# Editing a three-helix minibinder against a helix-turn-helix protein

The starting design is a 70-residue minibinder that lays three helices against its target, a helix-turn-helix domain-containing protein. All structures and binding outcomes here come from computation, and none has been measured.

Target sequence: MKLSAKVKALREAEGLSQAKFCKIIDLPLSTLKKYETGNFEPGGNALLKITTHPQFQKYALWLMTDKTAPQAGQIAPAIAHNGQEPTESNHSEKQTG

Starting binder: NEEEEEDEEEAAELALEARESGGGEAALRARLRVLRVNYYMFERNASMPGADEVLRILADAIREIERRLQ

Structure prediction before any mutation:
């Protein structure tokens, strides 16, 4: 799976528009549109903005390696699998302490 | 004047993205950099369950790219 397709998948799994996603990770909207039209793969700066962001770091392992480690909170977004939102585990990740 | 600086920064970022998108050495180095930062972040949190597996997966990916860059 291409990096650009994986970025789109994690954005959609979080329920974010392209504009809102770009605002969160500080990425130009035009740059994200180029990724999602399949013309560009994300470069290092874009990947760092995503993988180091608290909201998206749970996808970092999958984004970079195609592997998951659910015990460590590293997951893939649900894509036509069972329809559950990967973010529903947020309340188990967001400890009250 | 500030408009020109913002356009220049955005243009420079797009040029870097294009270079790193091409699948060559720059793309491999970019991915290597990202993997190393993530390894460092997980290593700082290594007491969590499953951290060994995450670090192992990241280390394998790093080694693969390092091998390709030789």
């Amino acid at each position: 799976m291409k990096l650009s397709a994986k970025v789109k998948a994690l954005r959609e799994a979080e329920g974010l528009s392209q504009a809102k996603f770009c605002k969160i990770i500080d990425l130009p909207l035009s740059t994200l549109k180029k990724y999602e039209t399949g013309n560009f793969e994300p470069g290092g700066n874009a990947l760092l903005k995503i993988t180091t962001h608290p909201q998206f770091q749970k996808y970092a392992l999958w984004l970079m390696t195609d592997k998951t480690a659910p015990q460590a909170g590293q997951i893939a977004p649900a894509i036509a699998h069972n329809g559950q939102e990967p973010t529903e585990s947020n309340h188990s990740e967001k400890q009250t302490g | 004047n500030e408009e020109e600086e913002e356009d220049e920064e955005e243009a420079a970022e797009l040029a870097l993205e294009a270079r790193e998108s091409g699948g060559g050495e720059a793309a491999l180095r970019a991915r290597l950099r990202v993997l190393r930062v993530n390894y460092y972040m997980f290593e700082r949190n290594a007491s969590m369950p499953g951290a060994d597996e995450v670090l192992r997966i990241l280390a394998d990916a790093i080694r693969e790219i390092e091998r390709r860059l030789q």

Residues belong to the binder unless marked as the target's. Helix 1 makes mostly polar contacts: Glu17 hydrogen bonds to target Tyr35, and Glu17, Glu20 and Ser21 reach the target backbone between Glu41 and Ala46. Helix 2 sets Val34 against target Gly44, Leu47, Leu48 and Met64. Helix 3 gathers Val54, Ile57 and Leu58 around target Leu61.

Each trial edits the working design, meaning the best so far, and is compared with it.

## Trial 1: Glu10 to Tyr, Ala30 to Leu

This pair ranks worse and is dropped. On helix 1, Tyr10 trades contact with target Pro28 for a hydrogen bond to target Asn45. On helix 2, Leu30 covers target Gly43 and Gly44. The binder shifts and Glu17 loses its bonds to target Tyr35 and Gly43, which may outweigh the new contacts.

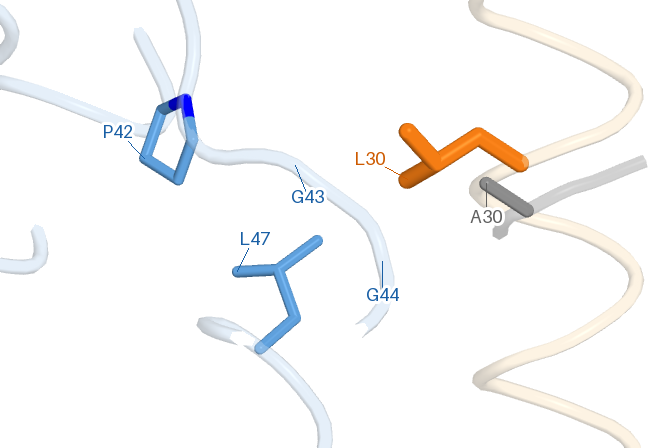
Ala30 to Leu near target Gly43 and Gly44, with the old side chain gray, the new one orange and target residues blue. Here and below, any dashes link polar atoms that lie close in one sampled model; the discussion ignores those that don't recur across predictions.

## Trial 2: Ala18 to Val, Arg33 to Met, Val54 to Leu

The ranking hardly moves, so the starting design stays. Val18 rests on target Phe40, and Leu54 extends to target Ala72 and Gln74. Met33, however, gives up arginine's hydrogen bond to target Asn45. The gains and losses may cancel.

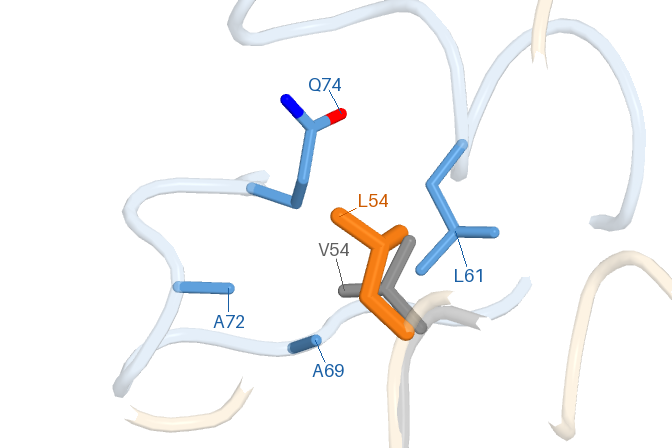
Val54 to Leu beside target Leu61, Ala72 and Gln74.

## Trial 3: Ser21 to Asn, Ala27 to Lys

These edits rank better, and both enter the working design. Like serine, Asn21 touches target Phe40 and bonds to the backbone of target Glu41. Lys27, on helix 2, makes no lasting contact. The contacts do not explain the gain.

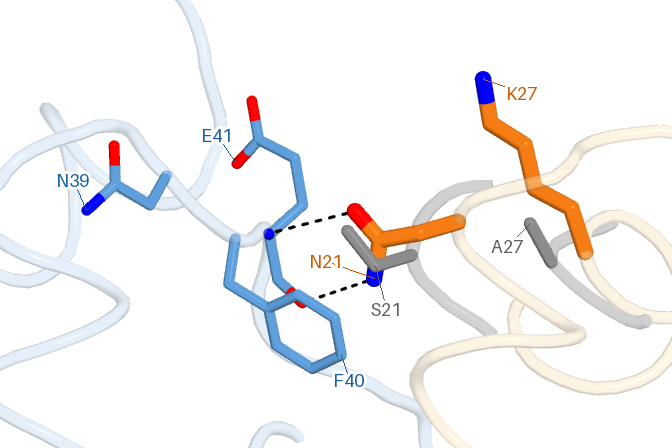
Ser21 to Asn and Ala27 to Lys, with target Phe40 and Glu41.

## Trial 4: Phe42 to Ile, Gly50 to Asp, Ala51 to Ser

The combination is computed to be roughly neutral and is not kept. Ile42 loses the ring's contact with target Gln74, while Asp50, in the loop before helix 3, meets target Gln71. Ser51 sits clear of the target. This looks like an even exchange of minor contacts.

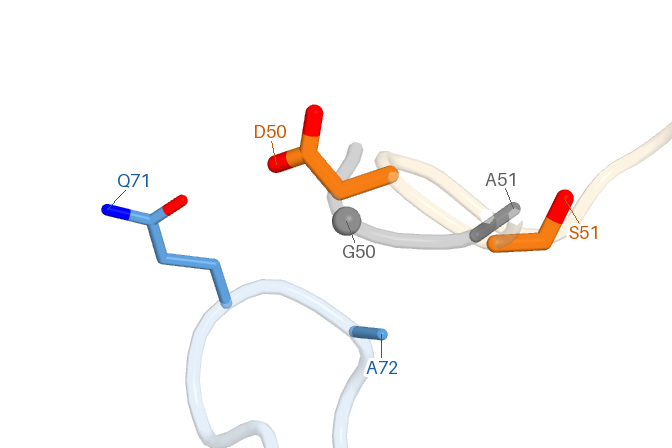
Gly50 to Asp and Ala51 to Ser near target Gln71 and Ala72.

## Trial 5: Glu13 to Leu, Leu35 to Ala, Asn38 to Ser

Together, these are expected to reduce affinity. Uncharged Leu13 cannot keep the salt bridge to target Lys49. On helix 2, the shorter Ala35 only grazes target Met64, and Ser38 loses the hydrogen bond to target Thr51. Any of these losses could contribute.

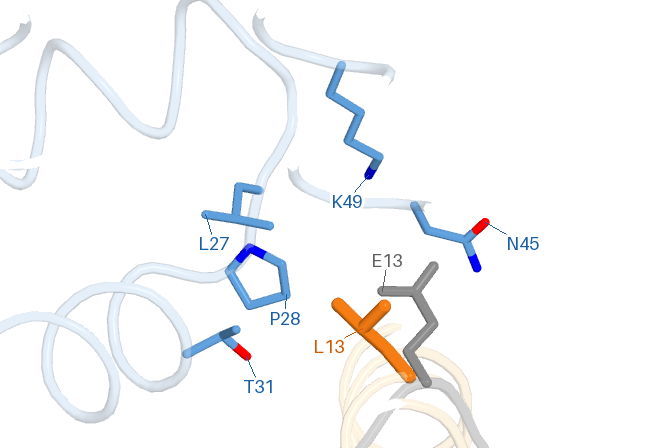
Glu13 to Leu near target Asn45 and Lys49.

## Trial 6: Asn21 to Ser, Ile57 to Asp

The result ranks worse. Asp57 forms a salt bridge with target Lys67 but abandons target Leu61 and Thr65, plausibly a poor exchange for nonpolar packing. The restored Ser21 makes no stable contact this time, and Glu17 lets go of target Phe40 and Gly43.

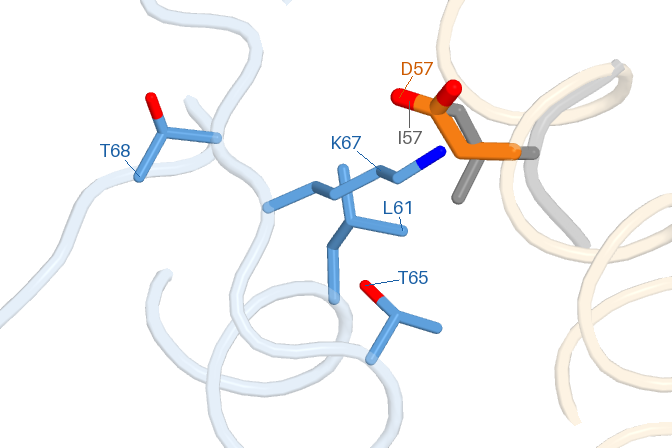
Ile57 to Asp near target Leu61, Thr65 and Lys67.

## Trial 7: Val34 to Leu, Glu53 to Phe

Predicted affinity is about the same, and neither edit is kept. Leu34 still fits against target Leu47, Leu48 and Met64, suggesting that this patch accepts a slightly larger aliphatic group. On helix 3, Phe53 reaches target Ala69 without evident benefit.

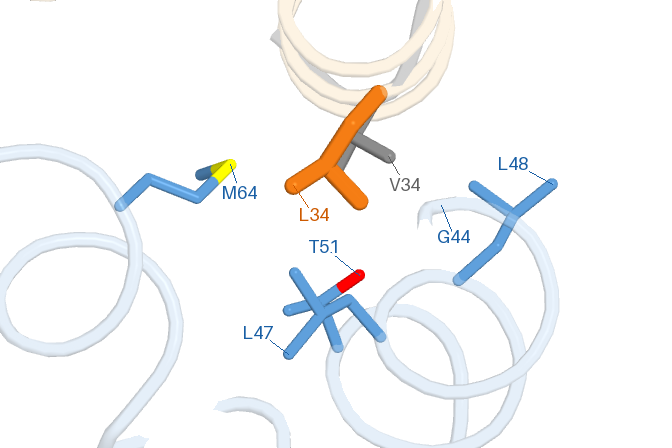
Val34 to Leu against target Leu47, Leu48 and Met64.

## Trial 8: Glu17 to Asp, Asn21 to Ala

Shortening both side chains is computed to be unfavorable. Asp17 keeps the hydrogen bonds to target Tyr35 and Gly43 but no longer touches target Phe40. Ala21, lacking an amide, loses target Phe40 and Glu41. A looser hold on this target loop is a likely cause.

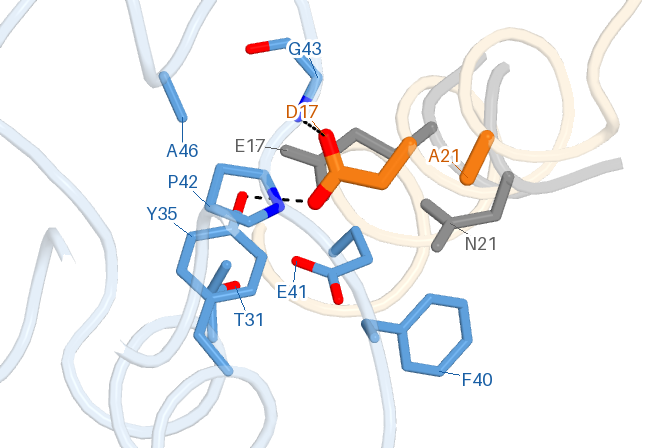
Glu17 to Asp and Asn21 to Ala, with target Tyr35 and Phe40 through Gly43.

## Trial 9: Arg33 to Tyr, Glu43 to Arg

This variant ranks level with the working design, which stays. Tyr33 still leans on target Leu48 but drops the hydrogen bond to target Asn45, so that bond appears dispensable. Position 43, also on helix 2, has no regular target partner before or after.

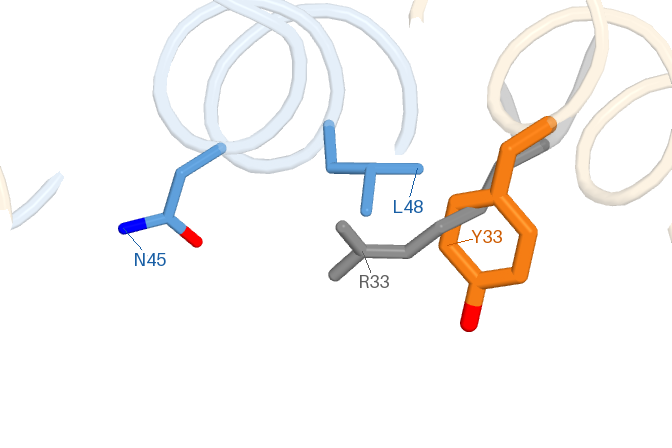
Arg33 to Tyr beside target Asn45 and Leu48.

## Trial 10: Glu10 to Ala, Asn21 to Glu

Reduced affinity is expected here. Ala10 loses target Pro28, and Glu21 loses target Phe40 and Glu41. Unlike asparagine, a charged glutamate side chain cannot donate a hydrogen bond, and target Glu41 might repel it. Either edit could carry the cost.

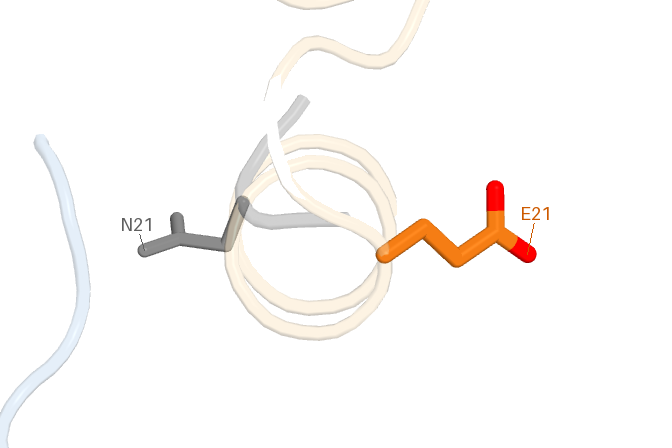
Asn21 to Glu, with the old binder overlaid on the new pose and no target residue near enough to draw.

## Trial 11: Glu13 to Asp, Glu20 to Ala, Arg33 to Tyr

The set ranks worse. Asp13 keeps its charge but loses the salt bridge to target Lys49, and Ala20 loses the backbone bond to target Gly44. Asn21 also releases target Glu41. Since Tyr33 is tolerated in trial 9, the helix 1 edits are the likelier cause.

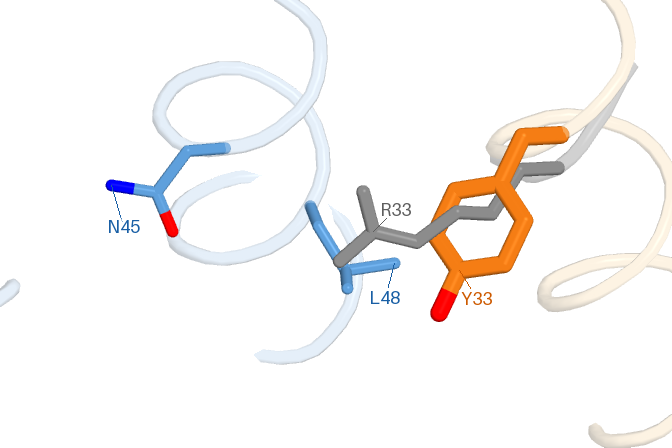
Arg33 to Tyr with target Asn45 and Leu48.

## Trial 12: Ala30 to Val, Val34 to Asn

This pair ranks far worse. Val30 touches target Gly44. Asn34 stays among target Leu47, Leu48 and Met64, and even bonds to the backbone of target Leu48. Burying an amide in that greasy patch probably costs more than one bond repays, though Val30 may contribute too.

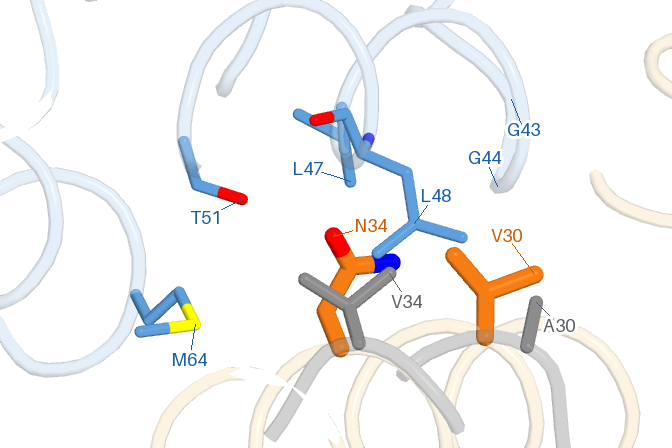
Val34 to Asn and Ala30 to Val, with target Gly44, Leu47, Leu48 and Met64.

## Trial 13: Glu10 to Asp, Asn21 to Ala

The computed effect is unfavorable. Asp10 keeps target Pro28 and adds hydrogen bonds to target Ser30 and Thr31, while Ala21 again loses target Phe40 and Glu41. The added bonds apparently do not make up for releasing the loop.

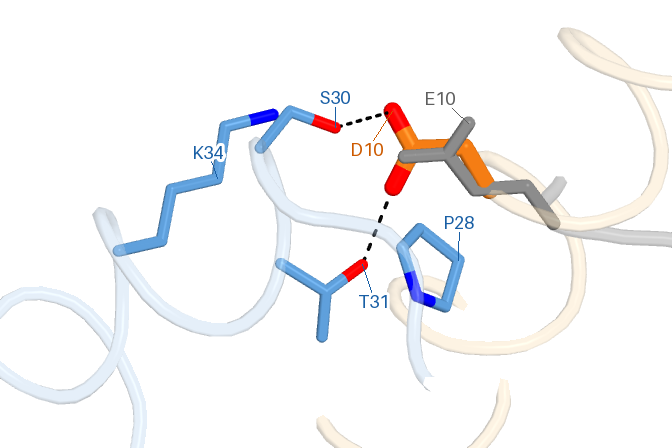
Glu10 to Asp near target Pro28, Ser30 and Thr31.

## Trial 14: Glu17 to Arg, Arg33 to Tyr, Val34 to Leu

These edits are expected to reduce affinity sharply. Arg17 loses all of glutamate's contacts with target Tyr35, Phe40 and Gly43. The binder moves, and Glu20 and Asn21 lose their bonds to the target backbone. Tyr33 and Leu34 each appear in a neutral trial, so the charge reversal at position 17 is the main suspect.

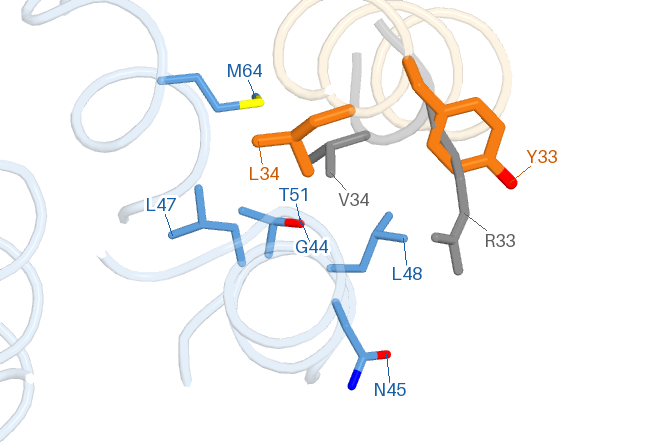
Val34 to Leu and Arg33 to Tyr, with target Asn45, Leu47, Leu48 and Met64.

## Trial 15: Glu5 to Leu, Glu10 to Arg, Ala30 to Arg

The variant ranks worse. Arg30 reaches target Gly43 and Leu47 and bonds to the backbone of target Pro42. Perhaps outweighing this, Arg10 leaves target Pro28 and Asn21 slips off target Phe40. Position 5 remains outside the interface.

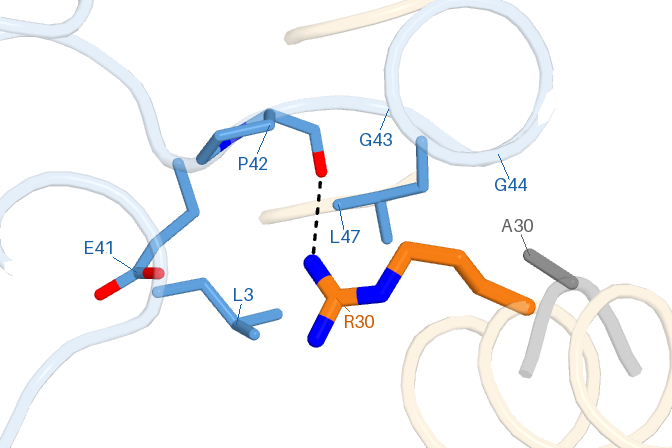
Ala30 to Arg near target Pro42, Gly43 and Leu47.

## Trial 16: Glu10 to Leu, Ala30 to Lys

This combination is computed to be unfavorable. Lys30 gains a salt bridge to target Glu41 and a backbone bond to target Pro42. However, Leu10 loses target Pro28, Glu20 loses target Gly44, and both Glu17 and Asn21 leave target Phe40. The new bonds seem insufficient to offset the helix 1 losses.

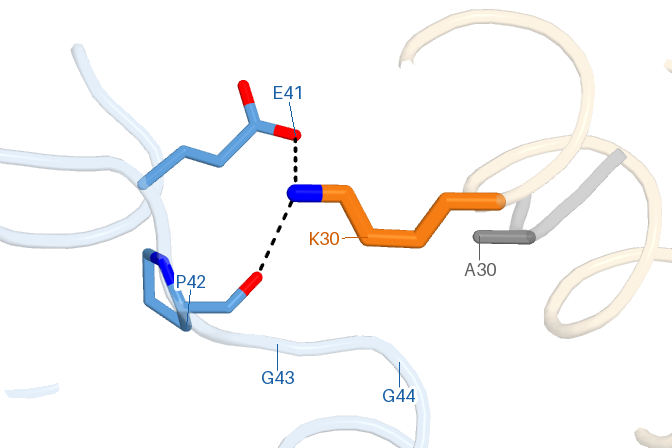
Ala30 to Lys beside target Glu41 through Gly44.

## Trial 17: Ala30 to Glu, Leu35 to Tyr

The two edits are expected to reduce affinity. Glu30 and Tyr35 bond to the target backbone at Gly44 and Met64, respectively. Yet the binder settles differently, and Glu17 loses its bonds to target Tyr35 and Gly43. As in trial 1, that disruption may be what counts.

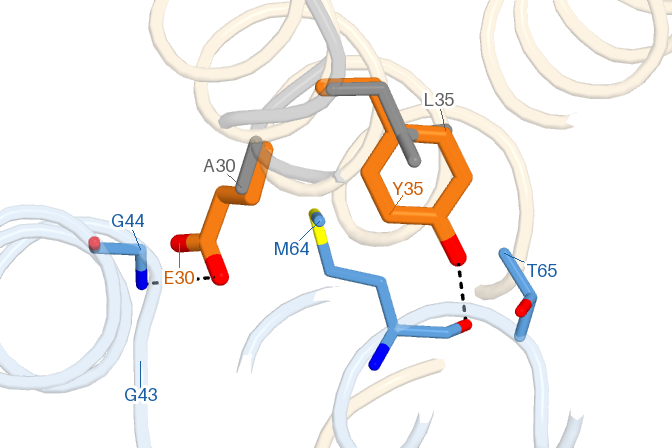
Leu35 to Tyr and Ala30 to Glu, with target Gly44 and Met64.

## Trial 18: Gly22 to Ala, Ala30 to Met, Asn38 to Leu

This set is expected to enhance affinity, and all three edits join the working design. Where alanine only brushes target Gly44, Met30 lies across target Gly43, Gly44 and Leu47. Leu38 replaces a hydrogen bond to target Thr51 with packing against target Thr51, Ala60 and Met64. Both plausibly extend the nonpolar patch around Val34, while Glu17 keeps its bonds. Ala22 makes no lasting contact but may steady helix 1. No single edit can take the credit.

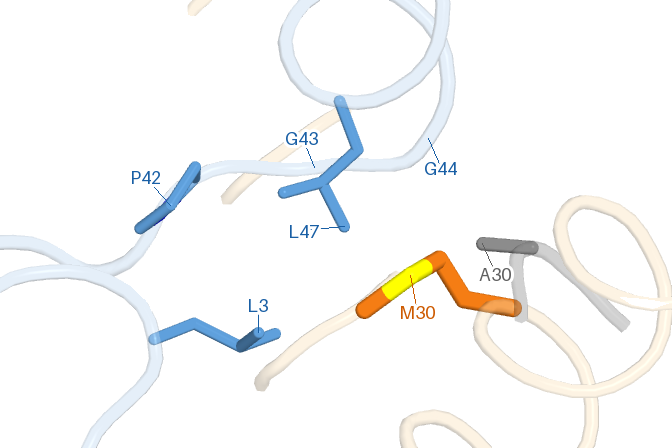
Ala30 to Met against target Gly43, Gly44 and Leu47.

## Trial 19: Glu10 to Ala, Pro49 to Arg

The pair ranks worse and is discarded. Ala10 still touches target Pro28 but lacks the hydrogen bonds Glu10 now makes to target Ser30 and Thr31. Arg49, like proline, only skims target Gln71 and Ala72. The lost bonds or a floppier binder loop could be responsible.

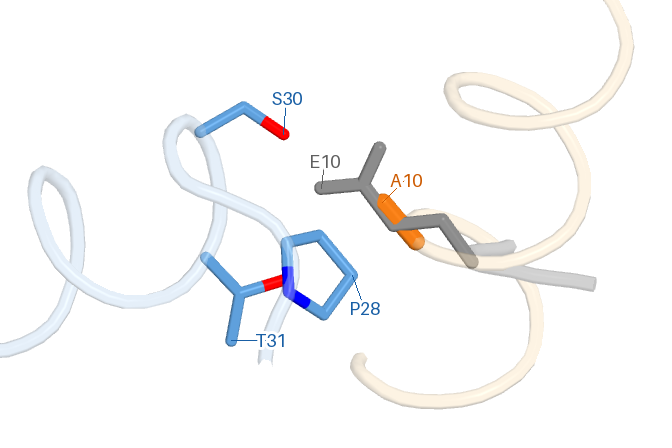
Glu10 to Ala near target Pro28, Ser30 and Thr31.

## The final design and what this target wants

The best design comes from trial 18 and ranks far better than the start, with a confidently predicted interface. It carries Ser21 to Asn, Gly22 to Ala, Ala27 to Lys, Ala30 to Met and Asn38 to Leu.

Final binder: NEEEEEDEEEAAELALEARENAGGEAKLRMRLRVLRVLYYMFERNASMPGADEVLRILADAIREIERRLQ

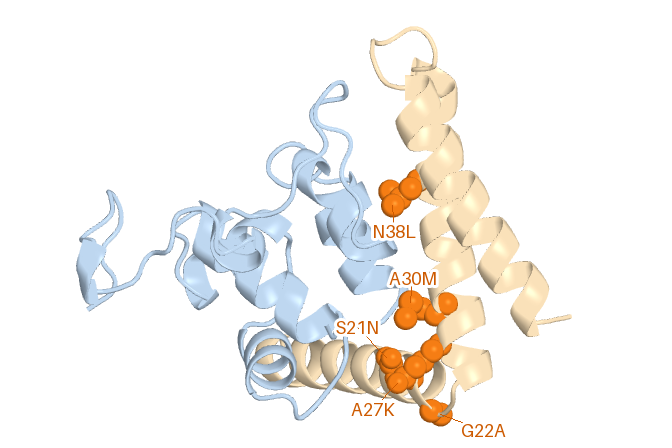
The final complex, with the target pale blue, the binder pale orange and side chains changed from the start as orange spheres.

On helix 1, the predictions favor hydrogen-bonding side chains: Glu17 for target Tyr35 and Gly43, Glu20 and Asn21 for the nearby target backbone, Glu10 for target Ser30 and Thr31, and Glu13 for target Asn45. Every trial replacing one of these ranks worse, although always alongside other edits.

On helix 2, they favor nonpolar side chains at positions 30, 34 and 38, covering target Leu47, Leu48, Ala60 and Met64. Methionine, valine and leucine are the best combination tried, while position 33 seems more forgiving. On helix 3, they favor keeping aliphatic residues at 54, 57 and 58 around target Leu61.

The predictions argue most strongly against a positive charge at 17 or a polar group at 34. They also disfavor combinations that add contacts while pulling helix 1 away from the target's Phe40 to Gly43 loop.